Biochemist: A proline sits in a loop among the helices that form this site on our target, a DUF86 domain-containing protein. The target sequence is: MEKDRLKRYKEKLEHIALRKREFEEWSPGILDNDKDKLSSYKAFQEMAEAVNDIIAMMLRDSGLLPEDNYTNIDKAAQHRLLPNALRPSLHEMTGLRNRLIHEYNGLNDETAVESALSLLPEIERFMEAAKKWLKR

The starting minibinder, 91 residues long, is our first template: SGEEVSMSDPNPLAALKRVYNRVREEALRRGAKAIIAHIIVRDKGKETVEIIRISREDIPRALRGLVQLYLKMASFAVEGKEVSVTLEIED

Modelled complex:
């Protein structure tokens, strides 16, 4: 893999790690104040976007055509770029990100936080899988 | 109540939520000073206990203590450690 391309993957992975730490710092206060709520949701949104960006990059670098986020997750799992076990969690992550952007007024904050919390270990497993794929 | 919640549970957040909310409701009813969480971490045969105190001002906050506890336990579980918690009320 070319040096500049590898650097771009690493920058995306570092961005995920940063936003995960921010989410962990602010999410206890989601019901307590608007600053913690908005910052936590933005941190999660940016984590999810960076994950999906990496998946699209993995497809392109494997000679495959990136499409929408859900299709990309399925294609990456099908072509063994990611463990199949991550597919349902990455679908759920993408669904929550979409609700944060497009359906914010109908969002139940307690449910959204619980979903995001359950997804954090899965996002960590994605980062490990991506790092392993980059070393191949 | 002394019920132990393990990160090995199939749904550890749901299990923690159930136990934490029960203890939180009792602590509110009693006007407790705090909820004391004893996080038991086992790694390579060695056991340690981390203590988290959820203060009187945080007990009425529905998510703050729960999220803090889950995140702390999850941080150990991601490292491959065996993690559980018990809760007690400090009057």
């Amino acid at each position: 893999m070319e040096k500049d391309r590898l650097k771009r993957y690493k920058e995306k992975l570092e961005h995920i790690a940063l936003r995960k730490r921010e989410f962990e710092e602010w999410s206890p206060g989601i019901l307590d104040n608007d600053k913690d709520k908005l910052s936590s949701y933005k941190a999660f949104q940016e984590m999810a976007e960076a994950v999906n960006d990496i998946i699209a990059m993995m497809l392109r670098d494997s000679g495959l055509l990136p499409e929408d986020n859900y299709t990309n997750i399925d294609k990456a799992a099908q072509h063994r770029l990611l463990p199949n076990a991550l597919r349902p969690s990455l679908h759920e992550m993408t669904g929550l990100r979409n609700r944060l952007i497009h359906e914010y007024n109908g969002l139940n904050d307690e449910t959204a936080v619980e979903s995001a919390l359950s997804l954090l270990p899965e996002i960590e497993r994605f980062m490990e899988a991506a790092k392993k794929w980059l070393k191949r | 109540s002394g019920e132990e919640v393990s990160m090995s549970d199939p749904n550890p957040l749901a299990a923690l939520k159930r136990v934490y909310n029960r203890v939180r409701e009792e602590a509110l009813r009693r006007g407790a000073k705090a909820i004391i969480a004893h996080i038991i971490v086992r790694d390579k045969g060695k056991e340690t206990v981390e203590i988290i105190r959820i203060s009187r001002e945080d007990i009425p906050r529905a998510l703050r203590g729960l999220v803090q506890l889950y995140l702390k336990m999850a941080s150990f579980a991601v490292e491959g450690k065996e993690v559980s918690v018990t809760l007690e009320i400090e009057d």

Structural biologist: Leucines and acidic residues surround that proline, the target's Pro28. Every structure and binding change here comes from computation, not measurement.

Biochemist: What is the verdict on changing the binder's Arg61 to Leu and Arg64 to Met?

Structural biologist: Strongly detrimental, by prediction. In the template, loop residue Arg61 rests against the target's Asp32, while Arg64 in helix 3 touches Pro28 and forms salt bridges with Asp32 and Asp36. The variant removes both positive charges beside this acidic patch and has no reliable pose.

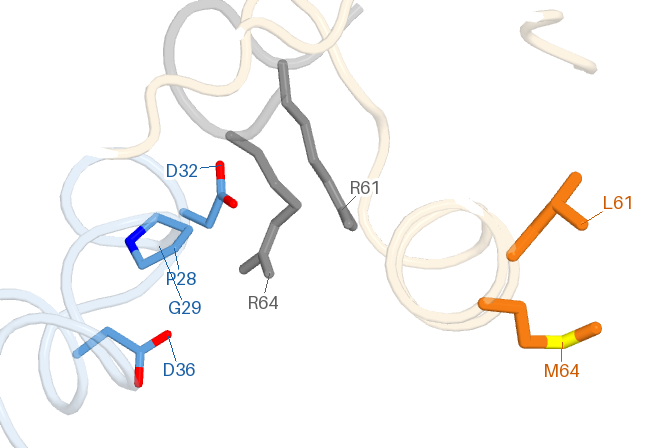
Arg61 to Leu and Arg64 to Met, overlaid on the template's pose near target Pro28, Asp32 and Asp36, with old side chains gray, new ones orange and target residues blue. Only one of the repeated predictions is pictured each time, with dashes for its possible hydrogen bonds; the text goes by what most predictions agree on, which may be fewer bonds.

Biochemist: Do Leu13 to Glu and Leu71 to Ile undermine what the template does well?

Structural biologist: Yes, predicted binding falls sharply. Leu13, in helix 1, lies against the target's Glu114 and Leu117, whereas glutamate touches Ser118 instead. Ile71, in helix 3, keeps leucine's contacts with Glu24 and Leu117. An acid near Glu114 is a plausible culprit, though the changes come together.

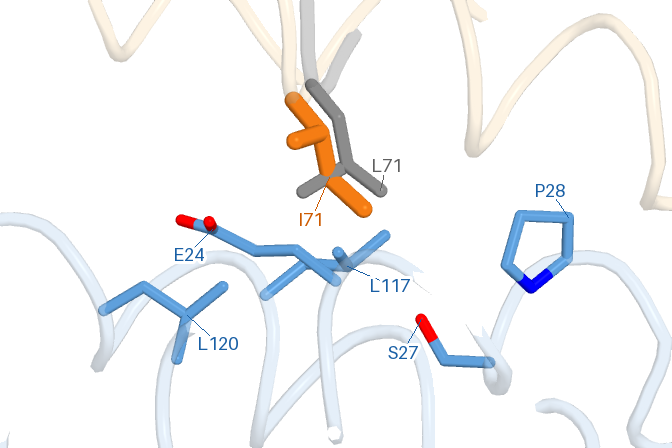
Leu71 to Ile beside target Glu24, Pro28 and Leu117.

Biochemist: Does the binder bind better with Lys17 to Tyr and Leu63 to Ala?

Structural biologist: No, it is predicted to bind far worse, with no trustworthy placement. Lys17, in helix 1, forms a salt bridge with the target's Glu114, and loop residue Leu63 sits against Leu31 and Glu110. Tyrosine lacks the charge, and alanine the reach.

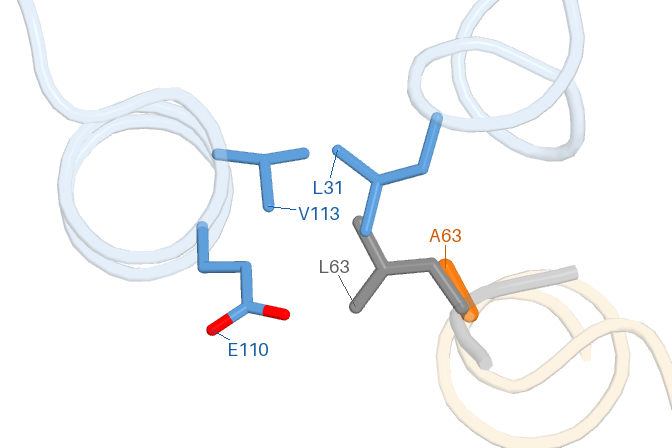
Leu63 to Ala near target Leu31, Glu110 and Val113.

Biochemist: Does a variant with Leu13 to His and Leu63 to Lys retain less affinity?

Structural biologist: Yes, far less is predicted, and its position is uncertain. These leucines cover the target's Leu117 and Leu31 respectively, and polar replacements probably suit those greasy surfaces poorly.

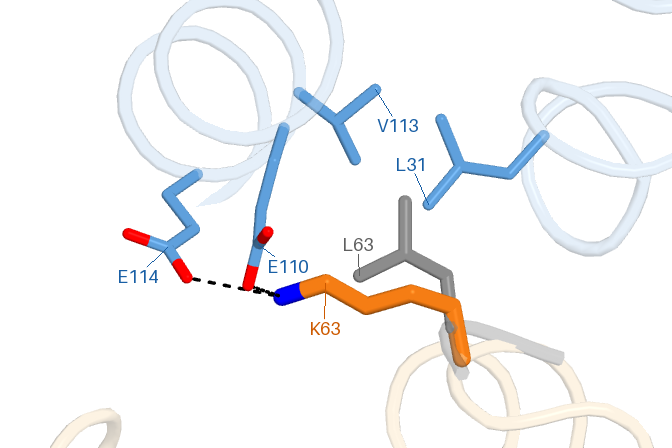
Leu63 to Lys near target Leu31, Glu110 and Glu114.

Biochemist: Are Arg64 to Leu and Val67 to His expected to increase affinity?

Structural biologist: No, a large decrease is expected, without a dependable pose. Leucine cannot make Arg64's salt bridges. Val67, in helix 3, nestles against the target's Ser27, Pro28 and Leu117, where histidine may be too bulky.

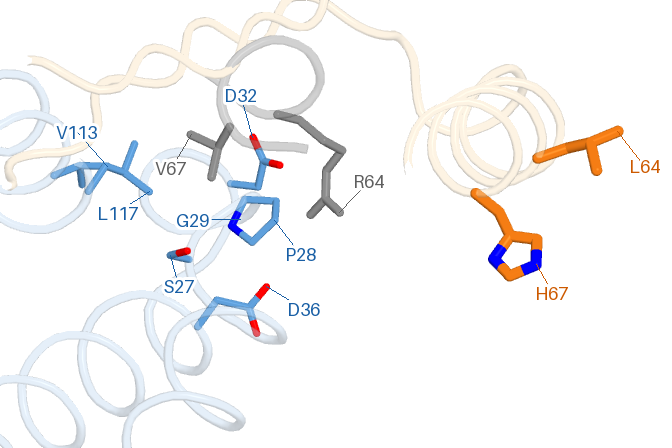
Arg64 to Leu and Val67 to His, overlaid on the template's pose near target Pro28, Asp32 and Leu117.

Biochemist: Should Gln68 to Arg and Ala74 to Leu be avoided?

Structural biologist: No, they boost predicted binding, and this variant becomes the template. Both lie in helix 3. Arg68 touches the target's Pro28, as glutamine does. Ala74 has no lasting contact, but leucine reaches Leu120 and Pro121, while the binder's Val78 loses Glu124. The added hydrophobic packing may help, although either change could be responsible.

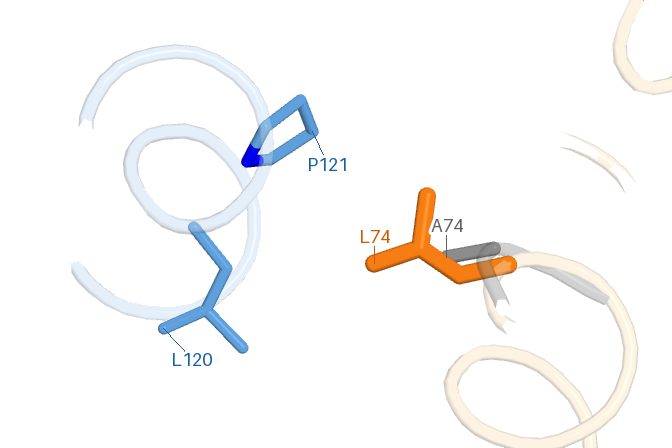
Ala74 to Leu beside target Leu120 and Pro121.

Biochemist: And the verdict on Lys17 to Ala with Leu74 to Lys?

Structural biologist: Highly detrimental in the prediction, which yields no convincing complex. Alanine gives up the salt bridge to the target's Glu114, and lysine brings a charge to nonpolar Leu120 and Pro121.

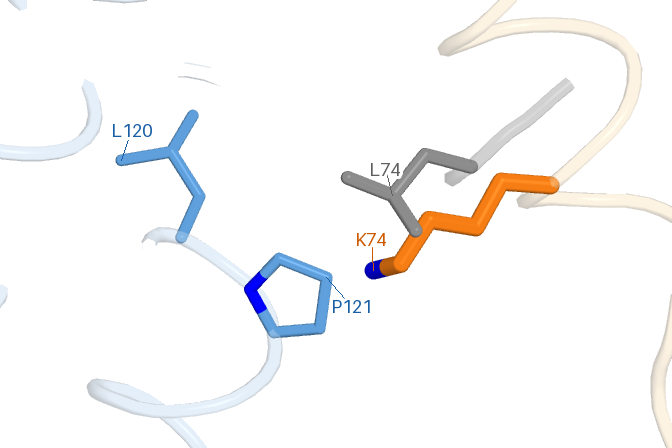
Leu74 to Lys near target Leu120 and Pro121.

Biochemist: Do Ile52 to Lys and Leu74 to Ala undermine the template?

Structural biologist: No, predicted binding keeps pace, and the template stays. Position 52, in strand 2, makes no steady target contact with either residue. Ala74 lets go of Leu120 and Pro121, and the binder's Arg64 loses its bridge to Asp36. So Leu74 looks dispensable, unless Lys52 compensates.

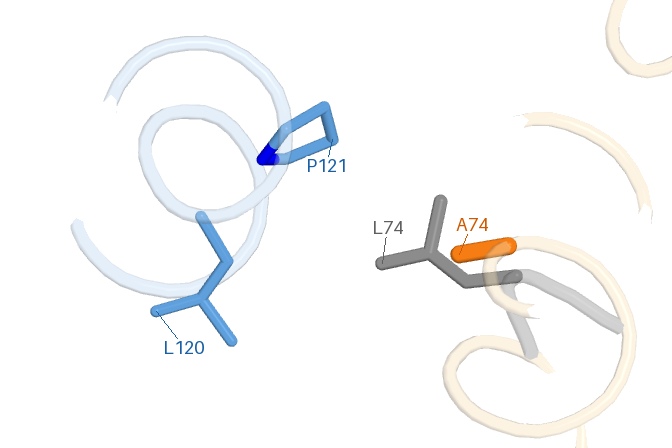
Leu74 to Ala near target Leu120 and Pro121.

Biochemist: Is binding better with Arg61 to Tyr and Val67 to Phe?

Structural biologist: No, much worse by prediction, and the binder finds no clear placement. Tyrosine removes the charge beside the target's Asp32, while phenylalanine may crowd valine's space between Pro28 and Leu117.

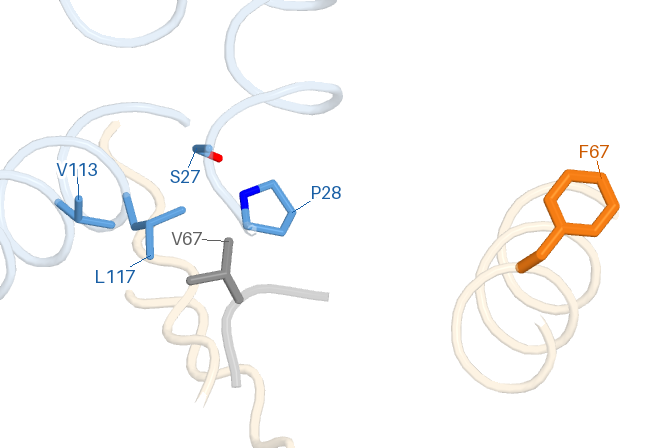
Val67 to Phe, overlaid on the template's pose near target Ser27, Pro28 and Leu117.

Biochemist: Is less affinity retained with Lys17 to Ser and Tyr70 to Val?

Structural biologist: Yes, much less is expected. Ser17 offers the target's Glu114 a hydrogen bond in place of a salt bridge. Val70, in helix 3, still touches Leu117, though it lacks tyrosine's ring and hydroxyl. The binder's Leu13 slips from Glu114 to Ser118, and Arg64 loses Pro28 and Asp36, suggesting a wider disturbance.

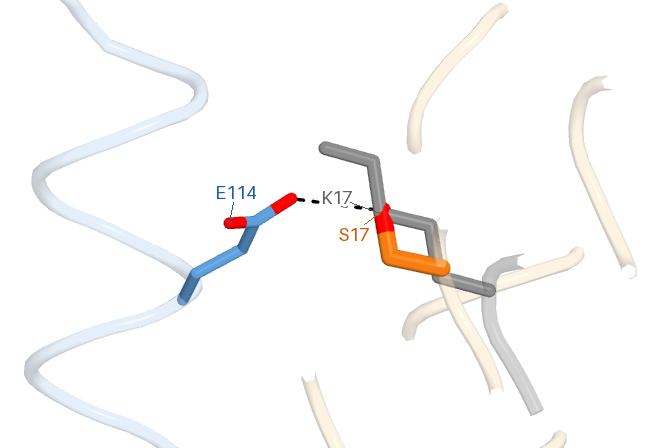
Lys17 to Ser beside target Glu114.

Biochemist: Would you expect Ile52 to Lys with Pro60 to Arg to increase affinity?

Structural biologist: Yes, an increase is expected, and both enter the template. Neither position 52 nor position 60, in helix 2, steadily touches the target before or after. The binder's Arg64 even loses Asp36, and Val67 loses Ser27, so these contacts do not explain the gain. Extra positive charge might suit this acidic site from a distance.

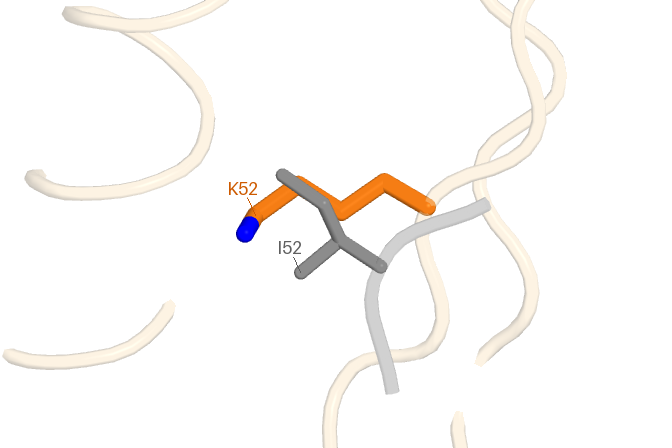
Ile52 to Lys, with no target residue close enough to draw.

Biochemist: Should we avoid Lys17 to Gln with Arg64 to Leu?

Structural biologist: Yes, predicted binding drops steeply, and the pose shifts. In this template Lys17 bridges to the target's Glu110 and Glu114, but glutamine only grazes Glu114. Leu64 meets Glu110 in place of arginine's partners, Pro28 and Asp32. The binder's Arg61 leaves Asp32, Leu63 trades Leu31 for Thr111 and Glu114, and Leu13 slides toward Ser118. The lost charges may help hold the binder in register.

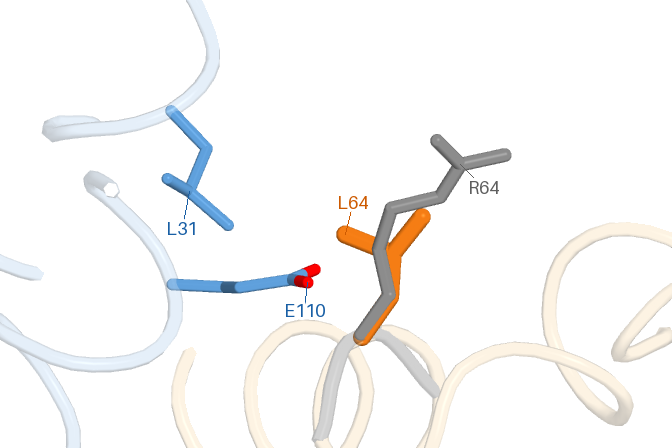
Arg64 to Leu near target Leu31 and Glu110, with the old binder overlaid on the new pose.

Biochemist: What is the verdict on Arg64 to Ser and Val67 to Ala?

Structural biologist: Beneficial, by prediction, so this is the new template. Both smaller residues keep touching the target's Pro28, although position 64 gives up its Asp32 salt bridge and position 67 loses Leu117. The binder's Leu71 now reaches Pro28, and Leu63 exchanges Glu110 for Val113. Small side chains may let helix 3 settle more snugly, and Arg64's charge is evidently not required in this combination.

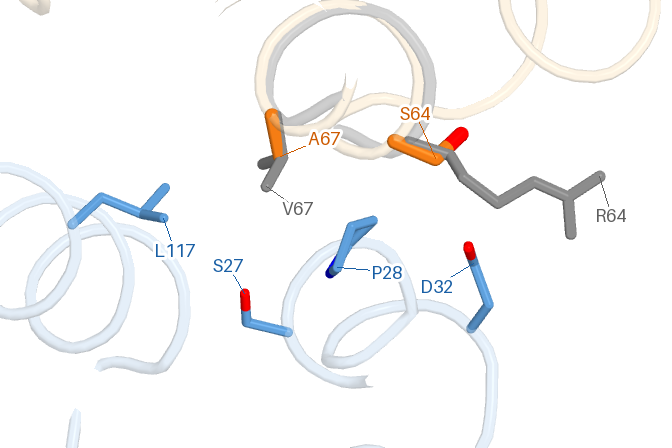
Arg64 to Ser and Val67 to Ala near target Pro28, Asp32 and Leu117.

Biochemist: Do Leu13 to Ile and Arg68 to Trp undermine that template?

Structural biologist: Yes, severely, in the prediction. Ile13 touches the target's Ser118 instead of Glu114 and Leu117, and Trp68 only brushes Pro28, where arginine rests. Isoleucine is as greasy as leucine, so shape may matter at 13, but tryptophan could equally be responsible.

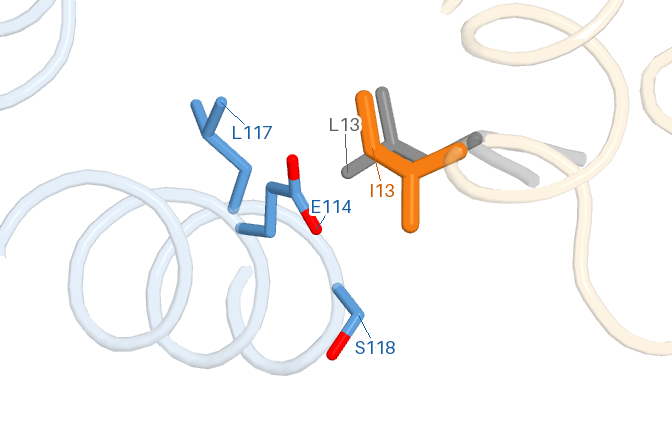
Leu13 to Ile near target Glu114, Leu117 and Ser118.

Biochemist: Does it bind better with Tyr70 to Lys and Leu71 to Phe?

Structural biologist: No, far worse is predicted, with no credible pose. In this template Tyr70 lies against the target's Leu117 and hydrogen-bonds to its backbone, a pairing lysine is unlikely to reproduce. Phenylalanine adds bulk where Leu71 fits against Glu24, Pro28 and Leu117.

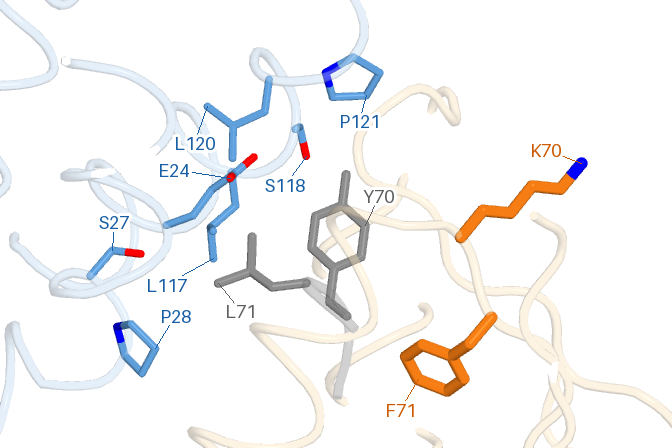
Tyr70 to Lys and Leu71 to Phe, overlaid on the template's pose near target Glu24, Pro28 and Leu117.

Biochemist: Does the variant with Leu63 to Ile and Leu71 to Phe retain less affinity?

Structural biologist: Yes, it is predicted to retain less. Ile63 keeps the target's Leu31 and Val113, Phe71 keeps leucine's partners and adds Leu120, and the binder's Leu13 gains Ser118. Those contacts leave the decline unexplained. Since Phe71 can dock here, Lys70 probably contributes to the previous variant's larger loss.

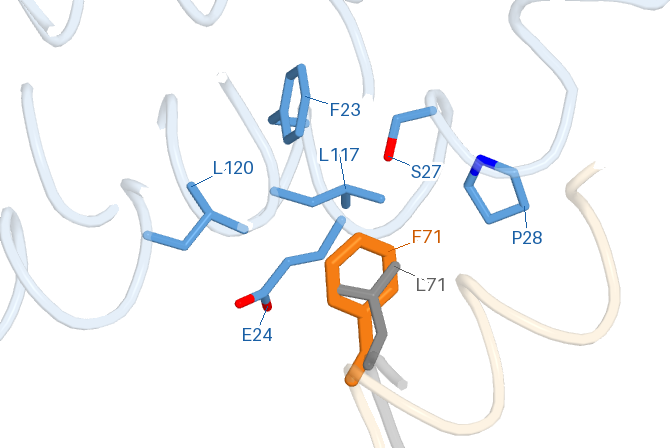
Leu71 to Phe among target Glu24, Pro28, Leu117 and Leu120.

Biochemist: Is an increase in affinity expected from Ala67 to Gly and Leu71 to Ala?

Structural biologist: No, a large decrease is expected, and the pose is uncertain. Both changes strip away carbon that covers the target's Pro28, and Ala71 is probably too short for Glu24 and Leu117. Glycine may also loosen helix 3.

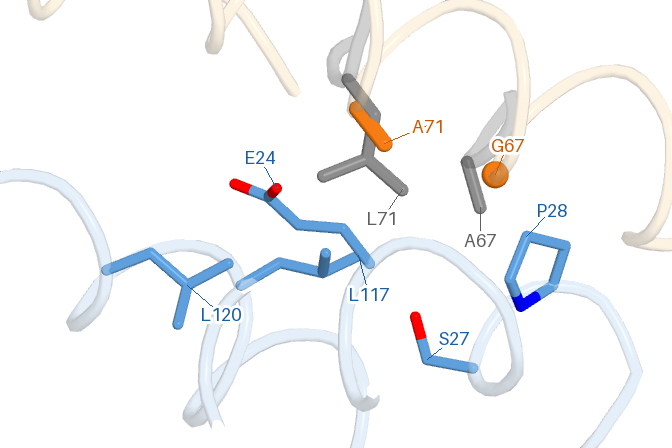
Ala67 to Gly and Leu71 to Ala near target Glu24, Pro28 and Leu117.

Biochemist: Which design comes out best overall?

Structural biologist: The template carrying Ile52 to Lys, Pro60 to Arg, Arg64 to Ser, Val67 to Ala, Gln68 to Arg and Ala74 to Leu. Its interface is confidently modelled, and its predicted binding is far better than the starting design's. Its sequence is: SGEEVSMSDPNPLAALKRVYNRVREEALRRGAKAIIAHIIVRDKGKETVEIKRISREDIRRALSGLARLYLKMLSFAVEGKEVSVTLEIED

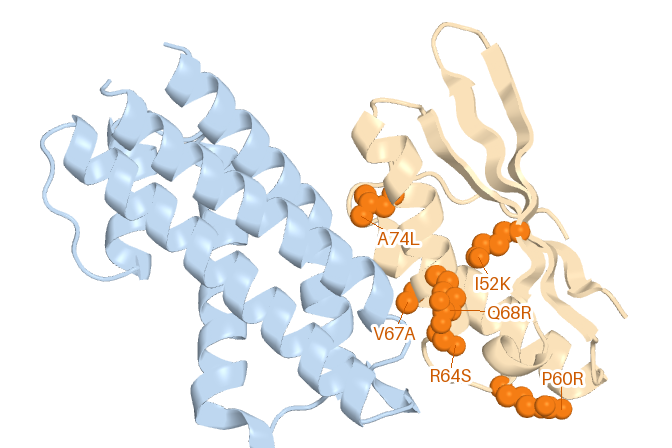
The final complex, with the target pale blue, the binder pale orange and side chains differing from the start as orange spheres.

Biochemist: So what does this target want from a binder?

Structural biologist: The predictions favor close packing around the target's Pro28 and Leu117, flanked by positive charge. On the binder, small Ser64 and Ala67 join Arg68 against Pro28, Leu71 spans Glu24, Pro28 and Leu117, and Tyr70 offers Leu117 a ring and a hydrogen bond. Leucines suit position 13, against Leu117, and position 63, against Leu31 and Val113. Lys17 and Arg61 form salt bridges with Glu114 and Asp32. Leu74 on Leu120 and Pro121 seems optional, Val78 touches Glu124 again, and Lys52 and Arg60 are favored together without direct contact.

The predictions argue against removing the charge at 17 or 61, replacing the leucines at 13, 63 or 71, losing Tyr70, or putting lysine at 74. They also disfavor leucine or methionine at 64, large rings or glycine at 67, and tryptophan at 68. Because every variant pairs its changes, these preferences are inferences from combinations.